User: The target is a terminase from a viral metagenome.

Target sequence: MKLTNGEIFEAKMALDKLIEKELPVLTSYKLAQIGLKINEQAGIIENVRNGLIRKYGEKDKDNPQGLRVKEGTENFTKFVEEFNELMMQEVEVVIEKIEIPAGELTIEPKTLMPLVKLIEVK

Starting minibinder: MTRQEIVDTFISLVVDEGLSLHEAAAEVRRVIREDGENEEENLRWFEVFFRFLLEFLGLPPNQ

Backbone model:
């Protein structure tokens, strides 16, 4: 299926929230399989993030070991523009939508919304 | 509003107007509501965008 990097980040946040719950083992297994694929792409996104920080970051006088993209600079504008391009990029993810019985999940609507492409509740 | 218009507005508020990130985010939310077109979708999208941006900048999500 195709997901944007923004959708991947949302799905990761929602899945991280769900795995804090006690769930039936088969449901937990299905969610863990999806989580592995999402975390794979999240790792790629993190690598791109680190690249953008190196490209546009500047040494901070108070933290010389770290790079920081300073607000109100031309580098901030370029960083945000490239970040936005990353967020909108579609990627092909090898995930099959899973079915979960309605009685097995108690979930807030805002946590479920990012998962509607990944999970069908029956 | 298009998502690019939202991003351009946010950048201008930070760079040209000198607002903090959270001040600029608040103003963008206000502009999205005033525009009204695809308001709920745009607000949801902007919250994801802003949260990711803070994380990418190495900043706390509730600053």
């Amino acid at each position: 299926m195709k997901l944007t990097n923004g959708e991947i980040f949302e799905a990761k946040m929602a899945l991280d929230k769900l795995i804090e719950k006690e769930l039936p083992v088969l449901t937990s297994y299905k969610l863990a399989q999806i989580g592995l694929k999402i975390n794979e792409q999240a790792g790629i996104i993190e690598n791109v993030r680190n690249g953008l920080i190196r490209k546009y970051g500047e040494k901070d006088k108070d933290n010389p070991q770290g790079l920081r993209v300073k607000e109100g600079t031309e580098n901030f504008t370029k960083f945000v523009e490239e970040f936005n391009e990353l967020m909108m990029q579609e990627v092909e993810v090898v995930i099959e939508k899973i079915e979960i019985p309605a009685g097995e999940l108690t979930i807030e609507p805002k946590t479920l919304m990012p998962l509607v492409k990944l999970i069908e509740v029956k | 509003m298009t998502r690019q218009e939202i991003v351009d507005t946010f950048i201008s508020l930070v760079v040209d107007e000198g607002l903090s990130l959270h001040e600029a985010a608040a103003e963008v939310r206000r502009v999205i509501r005033e525009d009204g077109e695809n308001e709920e979708e745009n607000l949801r999208w902007f919250e994801v965008f802003f949260r990711f941006l803070l994380e990418f900048l190495g900043l706390p999500p509730n600053q």

Expert: Every structure and change in binding described here is a computational prediction, not an experimental observation.

User: What does glutamate in place of the binder's Leu43 do in the first round?

Expert: It is predicted to be tolerated, ranking about level with the start, and is not kept. Neither side chain at this helix 3 position makes a lasting contact with the target.

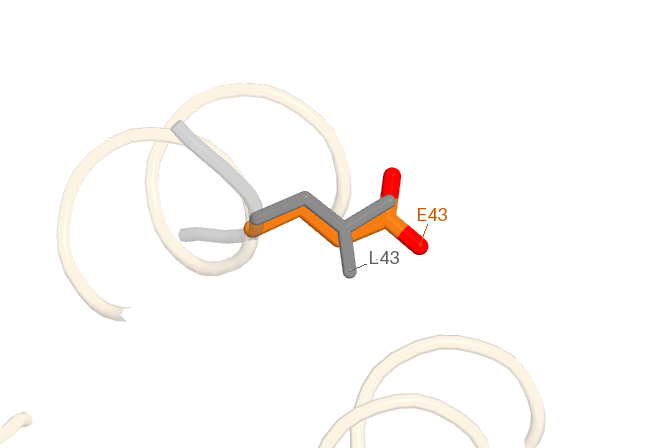
Glutamate (orange) in place of binder Leu43 (gray), with no target residue, blue in other close-ups, near enough to draw. Dashes in these pictures mark polar contacts in a single prediction; the discussion ignores those that don't recur across predictions.

User: And serine in place of binder Leu53?

Expert: It ranks worse than the start. The helix 3 leucine rests against the target's Phe79, Val80 and Phe83. Serine keeps only Phe83 of these, and a new backbone hydrogen bond to target Arg49 apparently cannot repay the lost hydrophobic cover.

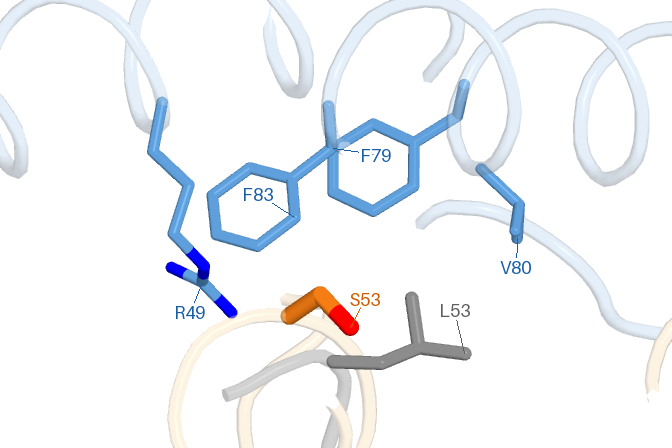
Serine in place of binder Leu53, with target Arg49, Phe79, Val80 and Phe83.

User: What about isoleucine in place of binder Val31?

Expert: Predicted affinity is essentially unchanged, so valine stays. Neither residue engages the target from this spot in helix 2.

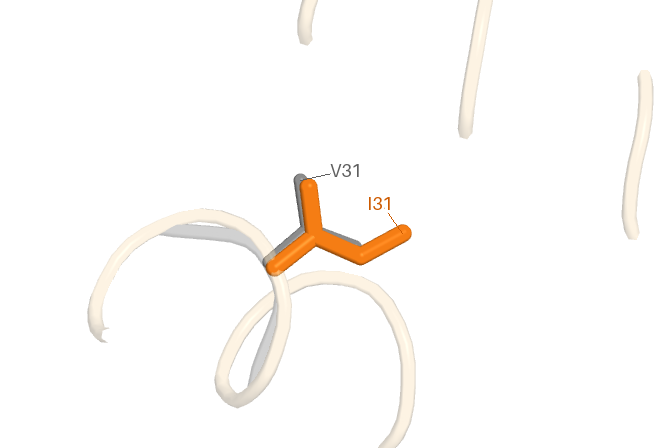
Isoleucine in place of binder Val31, with no target residue close enough to show.

User: Suppose the binder has leucine in place of Val48 and arginine in place of Phe52?

Expert: This helix 3 pair is tolerated in silico, but brings no gain and is dropped. Leucine touches target Glu10, as valine does. Arginine keeps phenylalanine's contacts with target Phe9 and Phe83 and loses Met87, while adding a salt bridge to Glu10 and a hydrogen bond to the Gly6 backbone. Polar bonds may offset the missing ring.

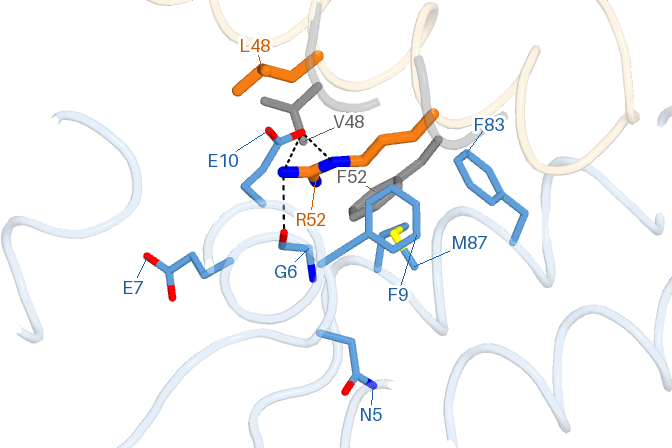
Leucine and arginine in place of binder Val48 and Phe52, with target residues including Gly6, Phe9, Glu10 and Phe83.

User: How about lysine in place of Arg51 and leucine in place of Phe56, also in binder helix 3?

Expert: The design ranks far worse than the start. Arginine originally touches target Met13, while phenylalanine sits among target Ile45, Arg49, Phe79, Phe83 and Leu86. The altered binder cannot be placed reliably, so its contacts are unknown. Leucine may underfill that pocket, but neither substitution is tested alone.

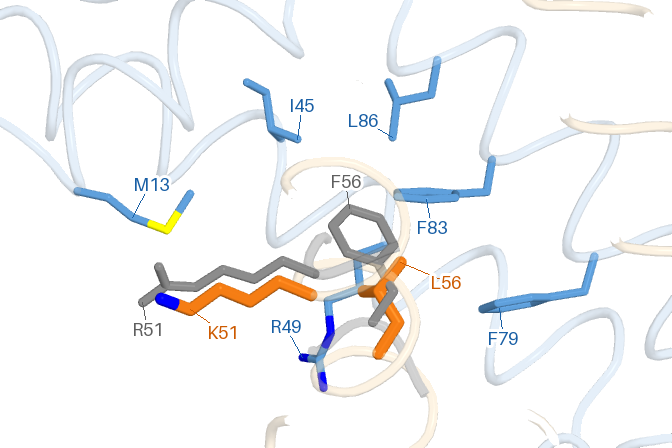
Lysine and leucine in place of binder Arg51 and Phe56, with target residues including Met13, Ile45, Phe79 and Phe83.

User: What does aspartate in place of binder Glu55 do?

Expert: It ranks about the same as the start and is not adopted. The shorter acid loses contact with target Phe9 but keeps the helix 3 backbone hydrogen bond to target Arg49, suggesting that glutamate's side chain contributes little.

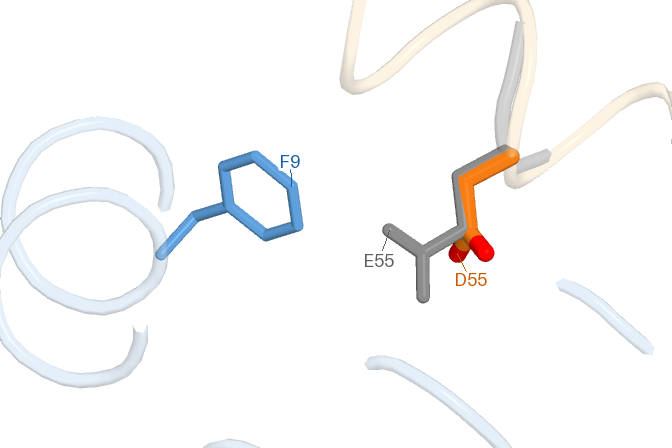
Aspartate in place of binder Glu55, with target Phe9.

User: And tyrosine in place of binder Val48?

Expert: Predicted affinity falls sharply from the start. Both residues lie against target Glu10, and the contacts do not explain a drop this large. Since leucine is tolerated in the earlier pair, the ring may simply be too bulky.

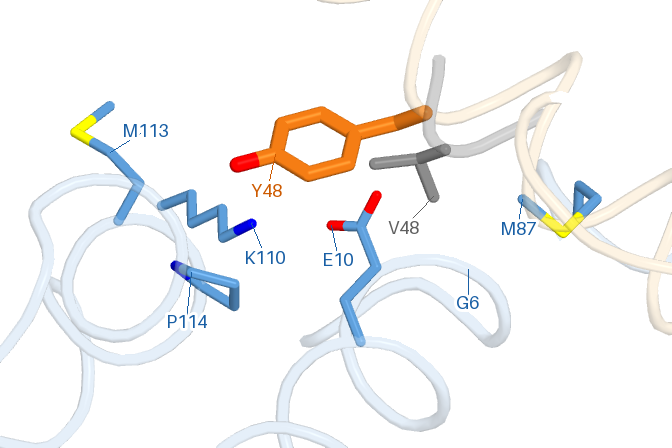
Tyrosine in place of binder Val48, with target residues including Gly6, Glu10 and Met87.

User: What happens with lysine in place of binder Val14?

Expert: It underperforms the start in silico. Lysine preserves this helix 1 contact with target Phe76 and adds a salt bridge to target Glu71. That bridge may not cover the cost of drawing a charge out of water beside a hydrophobic patch.

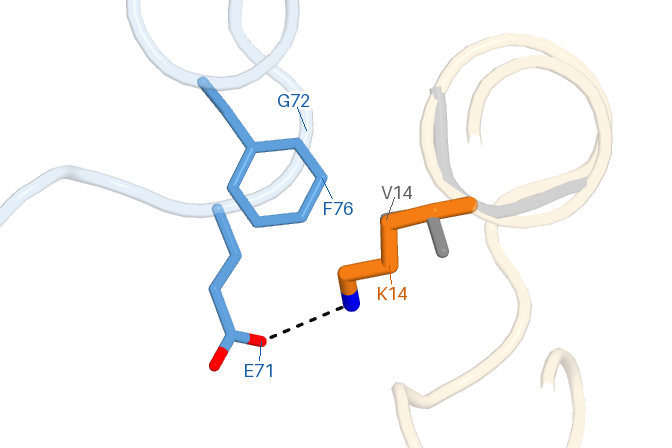
Lysine in place of binder Val14, with target Glu71, Gly72 and Phe76.

User: What about tyrosine in place of binder Glu55?

Expert: Predicted affinity rises greatly, making this the best design so far. Tyrosine retains the contact with target Phe9 and the backbone bond to Arg49, and now also lies against that arginine and hydrogen-bonds to target Glu46. A neutral ring with a hydroxyl probably suits these mixed neighbors better than an acid does. Elsewhere, binder Trp45 and Val48 reach target Met87.

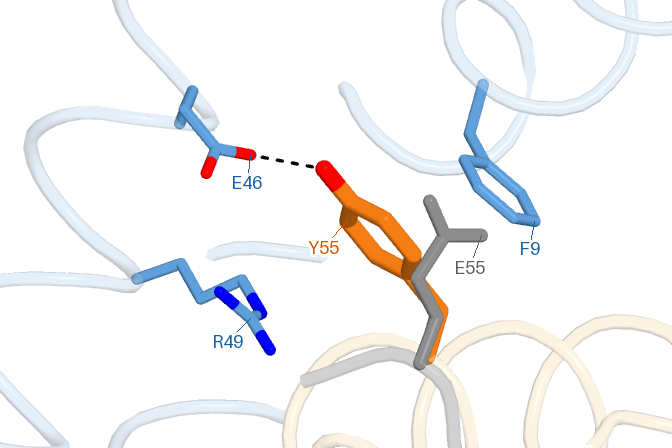
Tyrosine in place of binder Glu55, with target Phe9, Glu46 and Arg49.

User: On that binder, what do tryptophan in place of Phe52 and phenylalanine in place of Leu57 do?

Expert: Together they are predicted to be severely damaging. Tryptophan trades target Gly6 and Ile45 for Met13, while the new phenylalanine adds target Glu71 and Phe76 to leucine's Val69 and Phe79. Binder Trp45 and Val48 lose target Met87. The larger residues may unseat helix 3, though neither can be singled out.

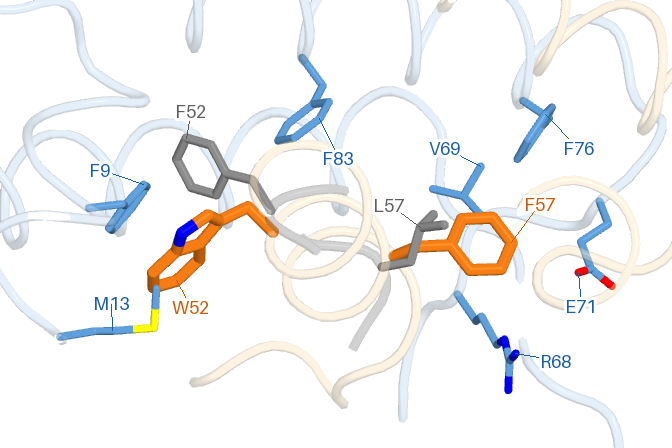
Tryptophan and phenylalanine in place of binder Phe52 and Leu57, with target residues including Phe9, Met13, Val69 and Phe76.

User: And tryptophan in place of binder Phe56?

Expert: It ranks far worse than the best design so far. Tryptophan keeps phenylalanine's partners and adds the target's Val48, but the binder's Trp45, Val48 and Phe49 all lose target Met87. An oversized ring in this pocket may lever the helix away.

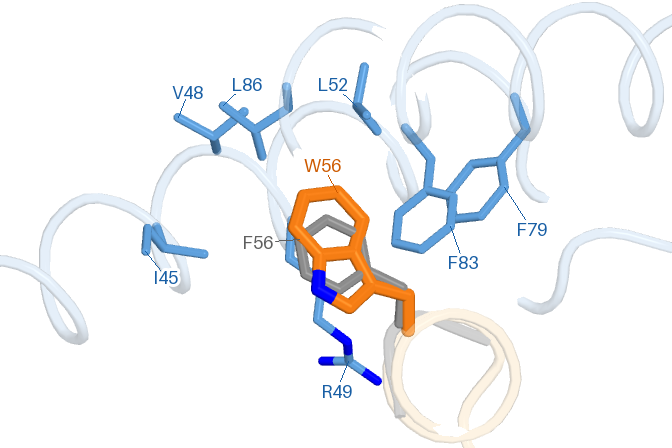
Tryptophan in place of binder Phe56, with target residues including Ile45, Val48, Phe79 and Phe83.

User: What about glutamate in place of binder Ser12, with glutamine in place of Phe52?

Expert: The pair is predicted to be advantageous and becomes the best design so far. Position 12, in helix 1, has no stable target contact either way. Glutamine gives up much of phenylalanine's hydrophobic packing but still touches target Phe83, and it hydrogen-bonds to Glu10 and the Gly6 backbone. Binder Arg51 also gains a salt bridge with target Glu10. These bonds plausibly help, but the round does not separate the two substitutions.

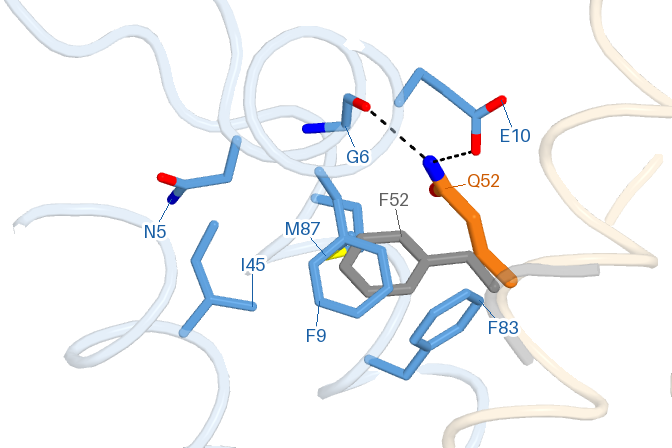
Glutamine in place of binder Phe52, with target residues including Gly6, Phe9, Glu10 and Phe83.

User: How does that binder fare with tyrosine in place of Gln52 and leucine in place of Phe56?

Expert: It underperforms badly in silico. No dependable bound arrangement emerges to show what replaces glutamine's hydrogen bonds or phenylalanine's pocket contacts. Both designs with leucine at 56 behave this way, which casts suspicion on it without isolating it.

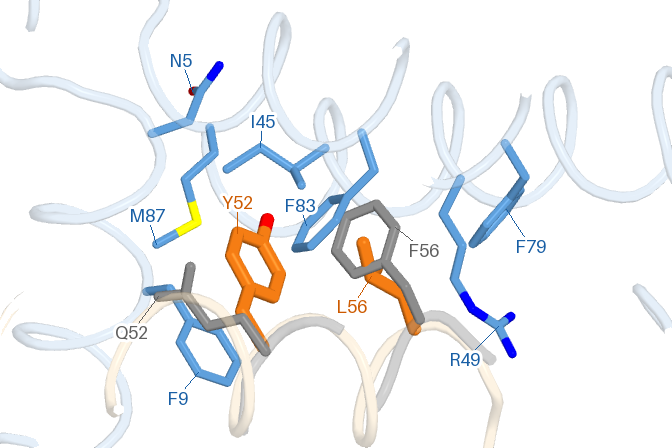
Tyrosine and leucine in place of binder Gln52 and Phe56, with target residues including Phe9, Ile45, Phe79 and Phe83.

User: What does glutamate in place of binder Leu21 do?

Expert: It ranks level with the best design so far and is not kept. Like leucine, it touches target Glu71 and Phe76 from helix 2. It brings a negative charge near that glutamate, but water may screen the repulsion.

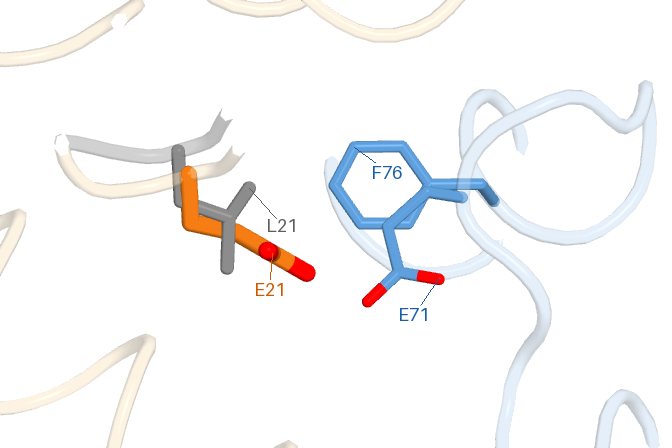
Glutamate in place of binder Leu21, with target Glu71 and Phe76.

User: And histidine in place of binder Phe49, with arginine in place of Tyr55?

Expert: Predicted affinity falls below that of the best design so far. In helix 3, histidine keeps target Phe83 and Asn84, hydrogen-bonding to the latter, but loses Val80. Arginine touches target Phe9 and Met13, forfeiting tyrosine's bonds to Glu46 and Arg49. Either loss could be responsible.

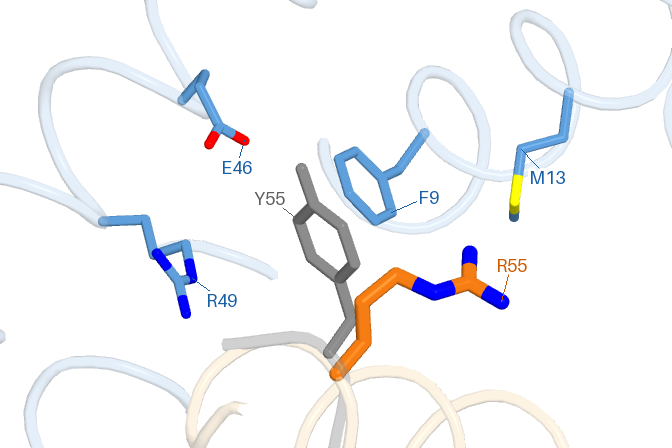
Arginine in place of binder Tyr55, with target Phe9, Met13, Glu46 and Arg49.

User: What about asparagine in place of binder Ile11, with valine in place of Phe49?

Expert: This ranks much worse than the best design so far. Asparagine, in helix 1, keeps target Val80 but loses Thr77, and valine keeps target Phe83 but loses Val80 and Asn84. Together they probably thin the hydrophobic contact too far.

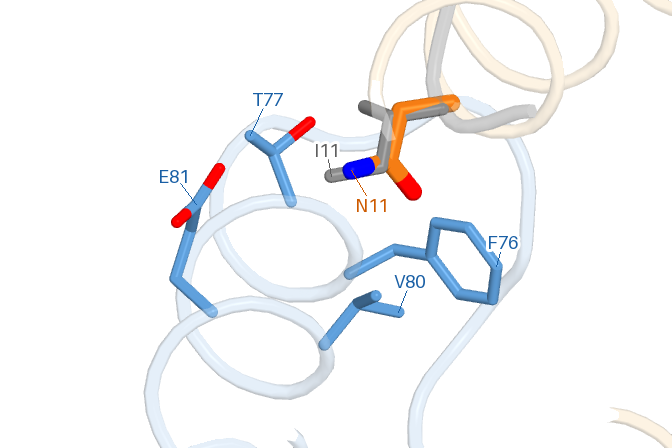
Asparagine in place of binder Ile11, with target Phe76, Thr77, Val80 and Glu81.

User: And isoleucine in place of binder Leu57?

Expert: It is predicted to be highly damaging to the best design so far. Both isomers touch target Val69, Phe76 and Phe79, so their own contacts offer no explanation. Binder Phe56 loses target Leu52, hinting that the different branching disturbs its neighbor's fit.

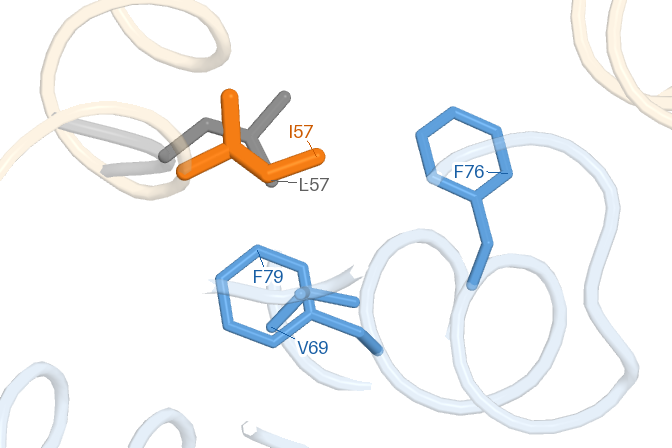
Isoleucine in place of binder Leu57, with target Val69, Phe76 and Phe79.

User: Which design is best overall?

Expert: The binder with glutamate in place of Ser12, glutamine in place of Phe52 and tyrosine in place of Glu55. It ranks far better than the start, and its interface is predicted with confidence.

Its sequence: MTRQEIVDTFIELVVDEGLSLHEAAAEVRRVIREDGENEEENLRWFEVFFRQLLYFLGLPPNQ

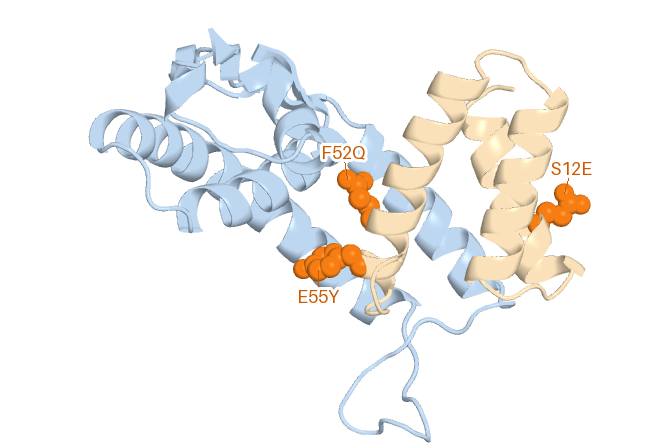
The whole final complex, with the target pale blue, the binder pale orange and side chains that differ from the start as orange spheres.

User: What does this target want from a binder?

Expert: The predictions favor a hydrophobic face over target Phe76, Phe79, Val80 and Phe83, built from binder Ile11, Val14 and Val15 in helix 1 and Phe49, Leu53, Phe56 and Leu57 in helix 3. Shape appears critical, with phenylalanine preferred at 56 and leucine at 57.

Beside that face, they favor tyrosine at binder position 55, reaching target Glu46 and Arg49. Glutamine at 52, seen only together with glutamate at 12, supplies hydrogen bonds to target Gly6 and Glu10.

They argue against larger rings at binder positions 48 and 56, serine at 53, lysine at 14 and isoleucine at 57. Paired substitutions also caution against leucine at 56, extra bulk at 52 and 57, and smaller or more polar residues at 11 and 49.